Our target is an HTH cro/C1-type domain-containing protein.

Target sequence: MKNRIKEFRKKFAISQDYLAKKCDVSRQTINAIENDRYDPELKLAFKISKVFKKKVDDIFEYKAL

Starting nanobody, with residues numbered sequentially along the chain: QVQLQESGGGLVQAGGSLRLSCAASGTISSFFAMGWYRQAPGKEREFVATIYSGGGTNYADSVKGRFTISRDNAKNTVYLQMNSLKPEDTAVYYCAVDSDDGPYYDDDTAYWGQGTQVTVSS

Modelled complex:
Amino acid sequence: MKNRIKEFRKKFAISQDYLAKKCDVSRQTINAIENDRYDPELKLAFKISKVFKKKVDDIFEYKAL
Amino acid sequence: QVQLQESGGGLVQAGGSLRLSCAASGTISSFFAMGWYRQAPGKEREFVATIYSGGGTNYADSVKGRFTISRDNAKNTVYLQMNSLKPEDTAVYYCAVDSDDGPYYDDDTAYWGQGTQVTVSS
């Protein structure tokens, strides 16, 4: 799933480790999602969005068939 | 337990400036983010600005270029410099602190101040 996590992390000076702590997941999970190798569950997508004070749609893109 | 005290609100003419302050005290050892929200009568509370522990800042689109958030770590205090104020900026402004103590839960874990009224007259 295409996302802007790396863009916002760098903009706000937030590490992957810190984002992982706030989302209650491993740093590896954040890294995998950020690099489009793993799709987050809906609840996790909202937690990530809450850290950046953005809507889910501002960060994640999913195109339905 | 964290206590937050906002100050600096008041009545100002459109185009004017105000500086809000929020001092944090209590038993919190560090902050992940400190920031401001506002609520106008009959509206939902909305995000205004946040400064993260790493120094990065985040602003709502409606205030970008007009508001500046900053902090004084020695005083555990966050400031909101509000310039070019408009009547639509009229609201109660709330300080919020998100502690470094753990992950978000379903409930809001931020500490909130009591709010300070900002009124911008035309």

Everything I show you, structures and binding outcomes alike, comes out of a structure prediction model; none of it has been measured at the bench.

## Step 1

Carrying G102E, Y105F and D106N, all in CDR3, the binder is predicted to bind worse than the starting design. So the start remains the incumbent. Before the change, G102 makes a backbone H-bond to the target's K22, D106 forms a salt bridge with the target's K43, and Y105 has no steady contact. The variant's pose is too uncertain to say what replaces them. One plausible reason is that N106 has no charge, so it cannot keep the salt bridge to K43. The three substitutions come together, though, so none can be blamed alone.

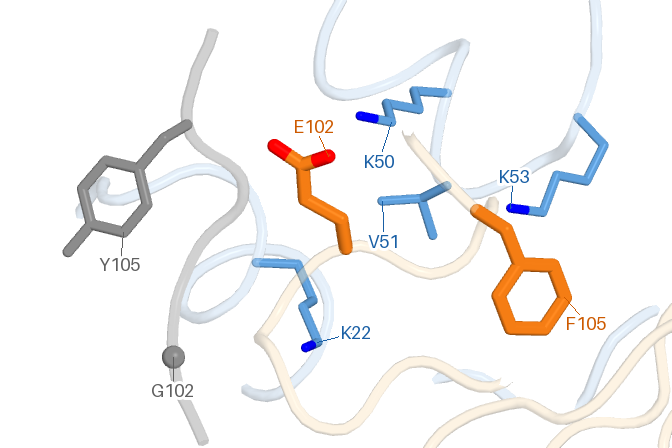
Close-up of G102E and Y105F laid onto the earlier design's pose, with old side chains gray, new ones orange, and target residues K22, K50, V51 and K53 blue. Dashes in these pictures mark polar contacts in a single prediction; the text goes by what most predictions agree on, which may be fewer bonds.

## Step 2

Next is a single substitution in CDR3, D98E, and its effect on binding is predicted to be favorable. It becomes the incumbent. In the starting design, D98 forms a salt bridge with the target's K22. E98 pairs with the target's K53 instead, and T50, in CDR2, now rests against K53 too. Both side chains are acidic, but glutamate is one carbon longer, and that extra reach probably helps it find the other lysine.

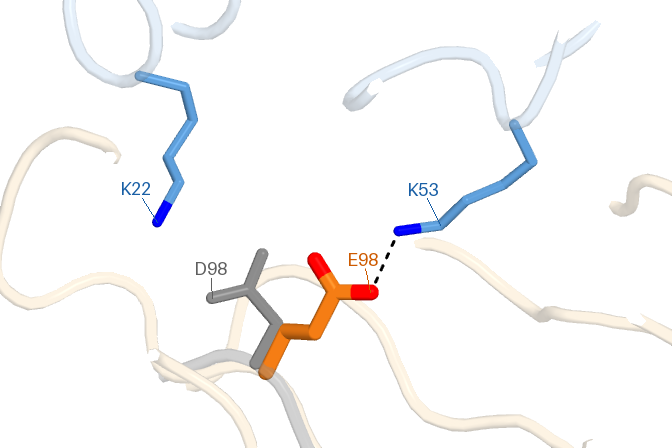
Close-up of D98E with target residues K22 and K53.

## Step 3

Now three at once: F32R in CDR1, Y52R in CDR2, and E98D, which undoes the last step. This variant, set against the incumbent, is predicted to be a much weaker binder of the target. We leave it behind. What is at stake is clear: F32 nestles against the target's Y18, K22 and V51, while Y52 touches F12 and I14 and uses its side chain to H-bond to the backbone of V51. The new contacts can't be read with confidence. I suspect that two positive charges sit badly on a lysine-rich surface, but this trio can't tell us which substitution does the harm.

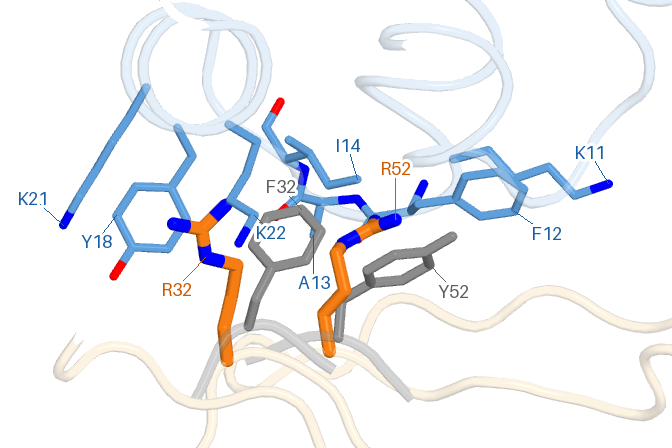
Close-up of F32R and Y52R laid onto the earlier design's pose, with target residues including F12, I14, Y18 and K22.

## Step 4

With T50P in CDR2 and S99L in CDR3, the binder's engagement with the target likely fades, and by a large margin. The incumbent stays. T50 lies against the target's K53, and S99 makes a backbone H-bond to the target's K22. The model gives no reliable view of either replacement. Proline is rigid and may disturb the CDR2 backbone, but the pair is tested only together, so that remains a guess.

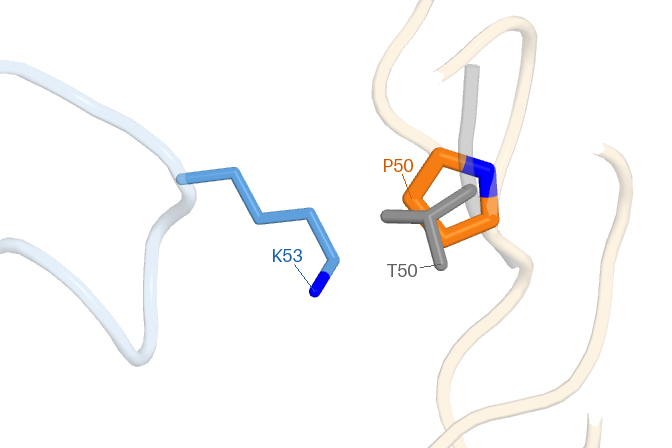
Close-up of T50P with target residue K53.

## Step 5

Carrying N58T, a lone substitution in CDR2, the binder is predicted to bind worse than the incumbent, which therefore holds its place. N58 does two jobs: it touches the target's F12, and its side chain H-bonds to the backbone of F52. The threonine's own contacts are not clearly resolved. Threonine can still H-bond, but it is shorter and has no amide, so it may not manage both jobs at once.

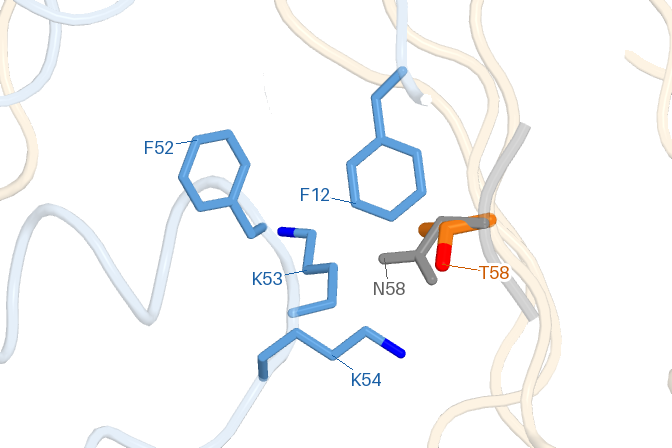
Close-up of N58T with target residues F12, F52, K53 and K54.

## Step 6

Here CDR3 takes E98Y, Y104A and D106Q together, and the effect on binding is predicted to be strongly unfavorable. We don't carry them forward. E98 holds the salt bridge to the target's K53. Y104 lies along K22, K50 and V51 and shares a backbone-to-backbone H-bond with K22. D106 has no steady contact in this incumbent. The variant's pose is unclear, but the likely cost is the loss of a negative charge at 98, of a large aromatic ring at 104, or of both.

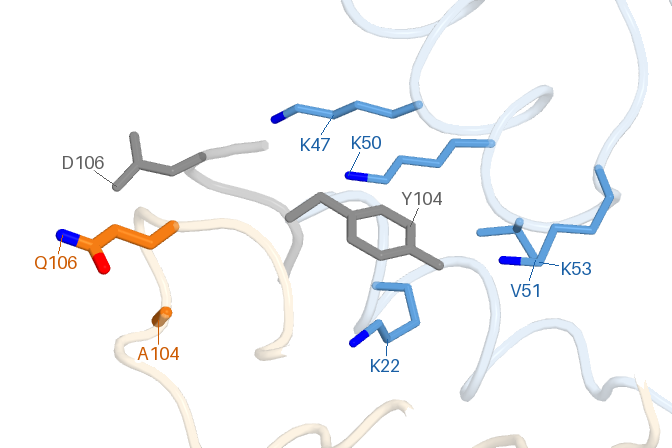
Close-up of Y104A and D106Q laid onto the earlier design's pose, with target residues K22, K47, K50, V51 and K53.

## Step 7

The variant with G54I in CDR2 and T109Y in CDR3, set against the incumbent, is predicted to be a stronger binder of the target. It takes over as incumbent. G54 only grazes the target's A13, whereas I54 settles against I14 and Y18. T109 hardly meets K50, whereas Y109 lies against it. Nearby, F32 gains a backbone H-bond to Y18, and Y52 now touches Y18 and V51, while D100 gives up a backbone H-bond to K21. A greasy side chain beside I14 and Y18 makes chemical sense, but the two substitutions share the credit.

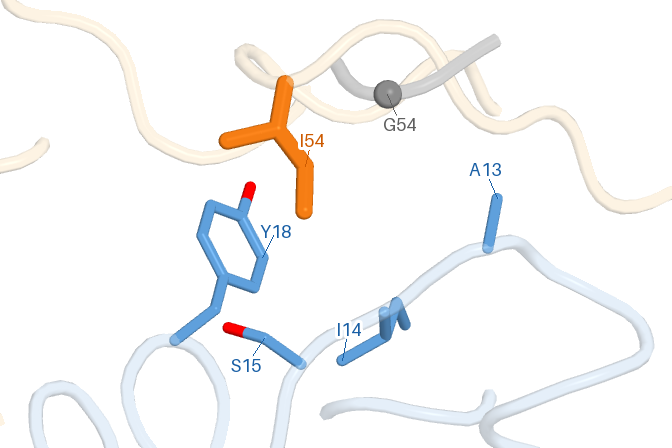
Close-up of G54I with target residues A13, I14, S15 and Y18.

## Step 8

With F32Q in CDR1, plus Y104F and Y109D in CDR3, the binder's engagement with the target likely fades, and heavily. The incumbent stands. F32 rests on the target's Y18, K22 and V51, Y104 on K22, K47, K50 and V51, and Y109 on K50. The variant's contacts are not dependable enough to describe. Glutamine is polar and has no ring, so it is probably a poor stand-in for F32, but three changes at once hide the individual costs.

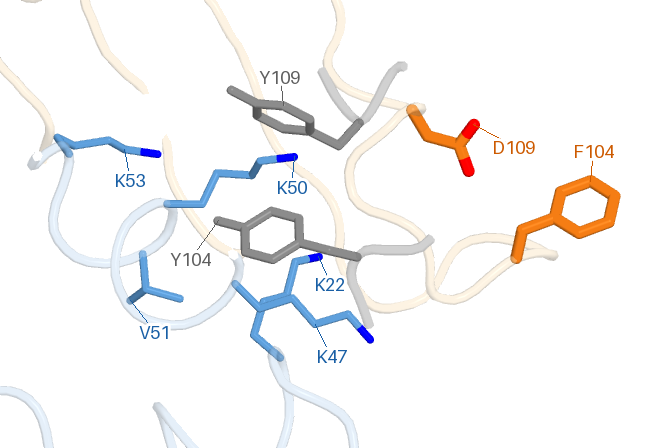
Close-up of Y104F and Y109D laid onto the earlier design's pose, with target residues K22, K47, K50, V51 and K53.

## Step 9

Carrying F32R alone, the binder is predicted to bind far worse than the incumbent, so F32 stays. This is the CDR1 substitution from step 3, now isolated. The phenylalanine touches the target's Y18, K22 and V51, and its backbone H-bonds to Y18. We get no trustworthy picture of the arginine. The simplest inference is that a positive charge is unwelcome beside K22, in a spot that otherwise holds an aromatic ring.

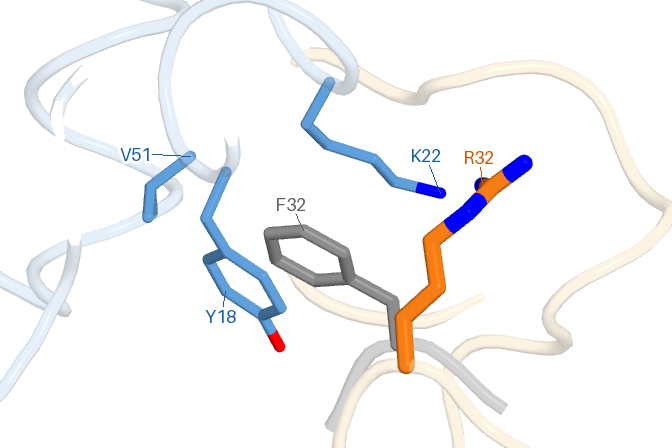
Close-up of F32R laid onto the earlier design's pose, with target residues Y18, K22 and V51.

## Step 10

Y104F, in CDR3, also gets its own test, and its effect on binding is predicted to be unfavorable. The incumbent keeps its tyrosine. This time the variant's contacts are readable. F104 still lies against the target's K22, K50 and V51, but it loses touch with K47, and the backbone-to-backbone H-bond with K22 is gone. The only chemical difference is one hydroxyl, so that polar group seems to matter among these lysines, even though the ring itself largely keeps its place.

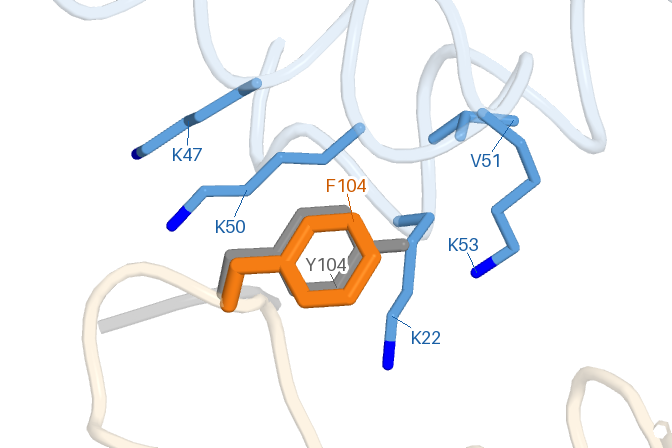
Close-up of Y104F with target residues K22, K47, K50, V51 and K53.

## Step 11

The F32W variant, one CDR1 substitution set against the incumbent, is predicted to be a much weaker binder of the target. Phenylalanine stays. W32 keeps its contact with the target's K22 and V51 but loses Y18, both the packing and the backbone H-bond. S53, in CDR2, also drops its two H-bonds to Y18, one from its backbone and one from its side chain. Tryptophan is aromatic too, so the likely trouble is its size: the bulkier ring seems to upset the arrangement around Y18.

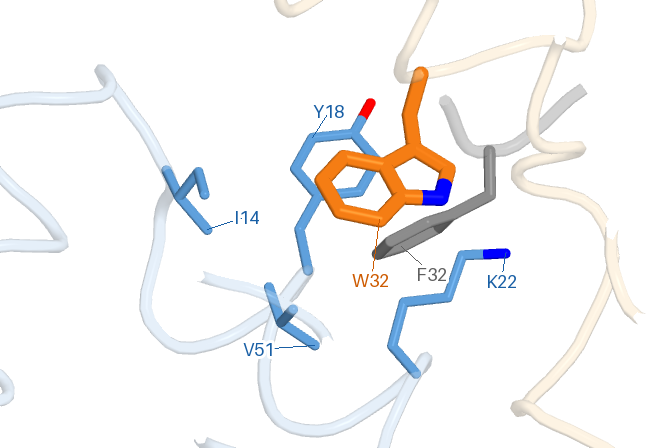
Close-up of F32W with target residues I14, Y18, K22 and V51.

## Step 12

With S99R, G102D and Y109F, all in CDR3, the binder's engagement with the target likely fades, again by a wide margin. Nothing is carried forward. S99 and G102 each make a backbone H-bond to the target's K22, and Y109 lies against K50. The variant's pose is too unsure to compare. An arginine at 99 would bring positive charge towards K22, which may hurt, but the aspartate and phenylalanine arrive with it and their shares are unknown.

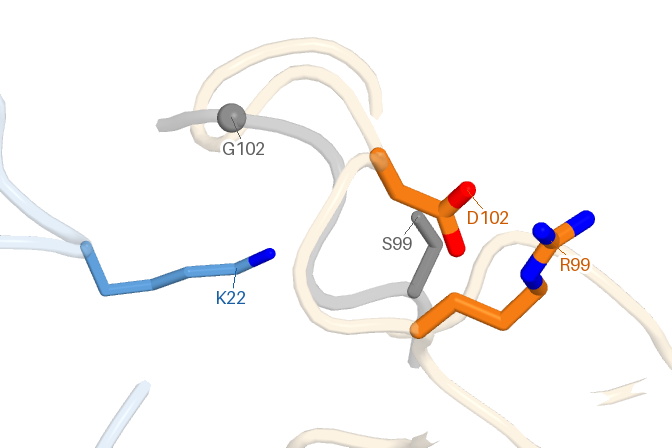
Close-up of S99R and G102D laid onto the earlier design's pose, with target residue K22.

## Step 13

Carrying Y52M in CDR2 and P103W in CDR3, the binder is predicted to bind far worse than the incumbent, which stays put. Y52 is a busy residue: it touches the target's F12, I14, Y18 and V51, and its side chain H-bonds to the backbone of V51. P103 rests on K22 and D24. Neither new side chain is placed reliably. Methionine is greasy but has no hydroxyl, so it can't replace Y52's H-bond; how much the tryptophan adds to the damage is open.

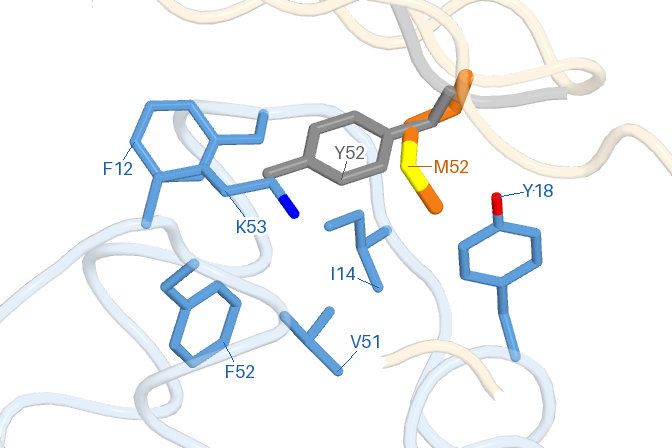
Close-up of Y52M laid onto the earlier design's pose, with target residues including F12, I14, Y18 and V51.

## Step 14

Now G56L in CDR2 with D106E in CDR3, and the effect on binding is predicted to be strongly unfavorable. The incumbent survives. The old contacts don't explain so large a drop: G56 just brushes the target's F12 and A13, and D106 just brushes K50. The new ones can't be made out. Perhaps leucine is too bulky where glycine fits, but that is only a possibility.

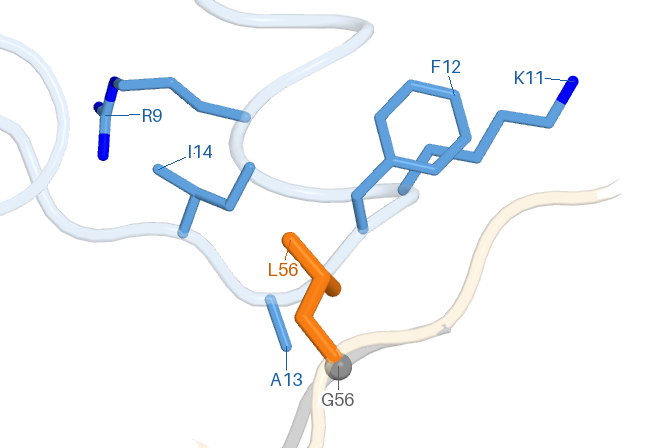
Close-up of G56L laid onto the earlier design's pose, with target residues R9, K11, F12, A13 and I14.

## Step 15

The variant with F31Y in CDR1, plus D100W and D106Q in CDR3, set against the incumbent, is predicted to be a stronger binder of the target. It becomes the incumbent. Position 31 has no steady contact before or after, and position 106 merely skims K50 in both versions. The visible change is at 100: the aspartate had no steady contact, while W100 spreads over the target's Y18, K21 and K22. There is a price, since G102 and Y104 lose their backbone H-bonds with K22 and P103 leaves D24. The broad aromatic surface of W100 probably outweighs that, though the three substitutions are not separated.

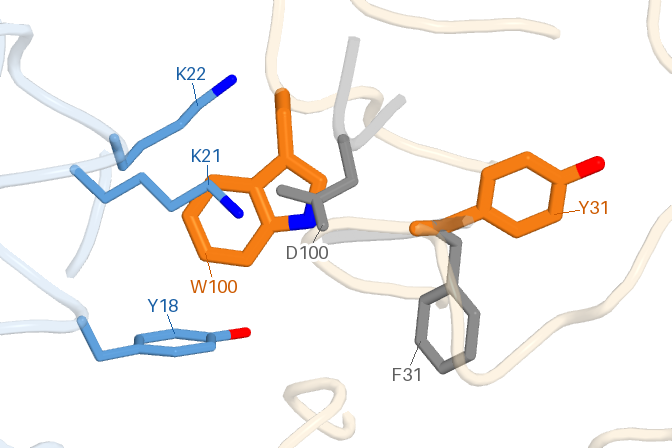
Close-up of F31Y and D100W with target residues Y18, K21 and K22.

## Step 16

With F32Y in CDR1 and N58L in CDR2, the binder's engagement with the target likely fades, and strongly. We keep the incumbent. F32 still covers the target's Y18, K22 and V51, and N58 still touches F12 while its side chain H-bonds to the backbone of F52. The replacements can't be placed with confidence. Leucine cannot H-bond through its side chain, so that link is probably lost; whether the added hydroxyl at 32 also hurts, this pair can't say.

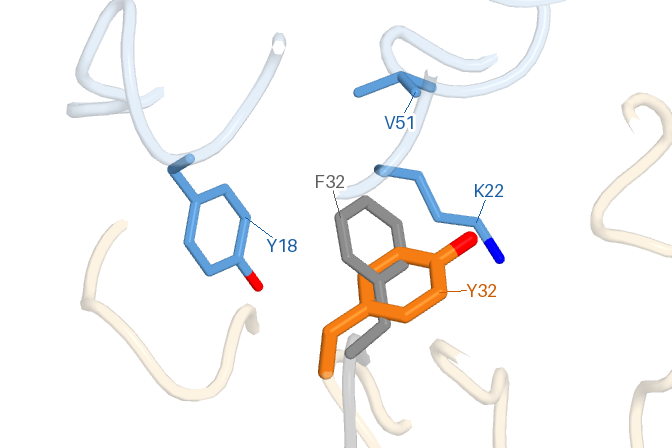
Close-up of F32Y laid onto the earlier design's pose, with target residues Y18, K22 and V51.

## Step 17

Carrying F32V, N58L and Y104I, the binder is predicted to bind far worse than the incumbent, and the substitutions are dropped. Two aromatic rings and one polar side chain give way to three aliphatic ones. F32 and N58 have the contacts we have just seen, and Y104 now rests on the target's K47 and K50. The new pose is unclear. The loss of aromatic and polar groups is a reasonable suspect, with no way to divide the blame.

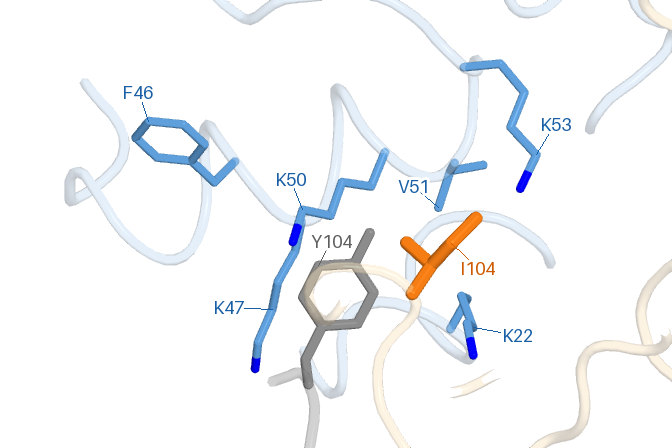
Close-up of Y104I laid onto the earlier design's pose, with target residues including K22, K47, K50 and V51.

## Where we end up

The best design is the one from step 15, predicted to bind far better than the start. It carries D98E, G54I, T109Y, F31Y, D100W and D106Q.

Final binder sequence: QVQLQESGGGLVQAGGSLRLSCAASGTISSYFAMGWYRQAPGKEREFVATIYSIGGTNYADSVKGRFTISRDNAKNTVYLQMNSLKPEDTAVYYCAVESWDGPYYQDDYAYWGQGTQVTVSS

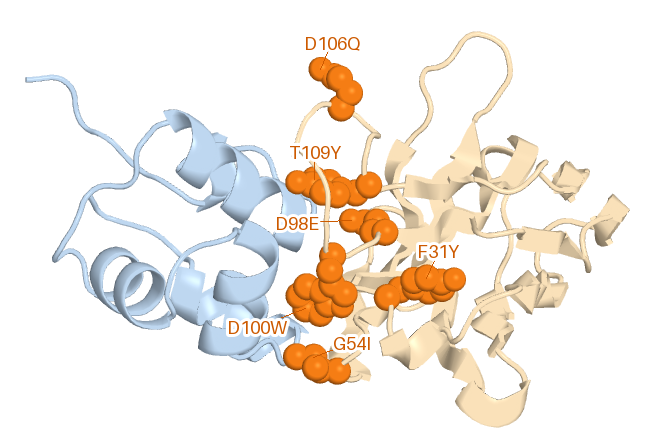
The whole final complex, with the target pale blue, the binder pale orange, and side chains that differ from the start shown as orange spheres.

## What this target wants from a binder

The predictions favor a binder that covers the target's greasy patch with aromatic and aliphatic side chains and meets its lysines with an acid or with aromatic rings.

Position 32 is the most heavily tested, and phenylalanine is the choice to keep. Arginine and tryptophan each fail badly on their own; glutamine, tyrosine and valine fail only in company, so their verdicts are softer. Position 104 favors tyrosine, since even losing the hydroxyl costs something. Position 58 favors asparagine: threonine alone is worse, and leucine appears only in failed combinations.

At 98, glutamate beats aspartate in a clean comparison, and its partner is the target's K53. At 52, tyrosine both packs and H-bonds, and neither combination that replaces it does well. Isoleucine at 54 and tryptophan at 100 gain contacts around Y18, but each arrives with other substitutions, so their credit is likely rather than proven. The same caution covers Y109, which has no listed contact in the final model.

What to avoid is added positive charge facing the lysines, most clearly at 32. Be wary, too, of changing T50 and S99 together, or G56 along with D106: those pairs fail, and we don't know which member is responsible.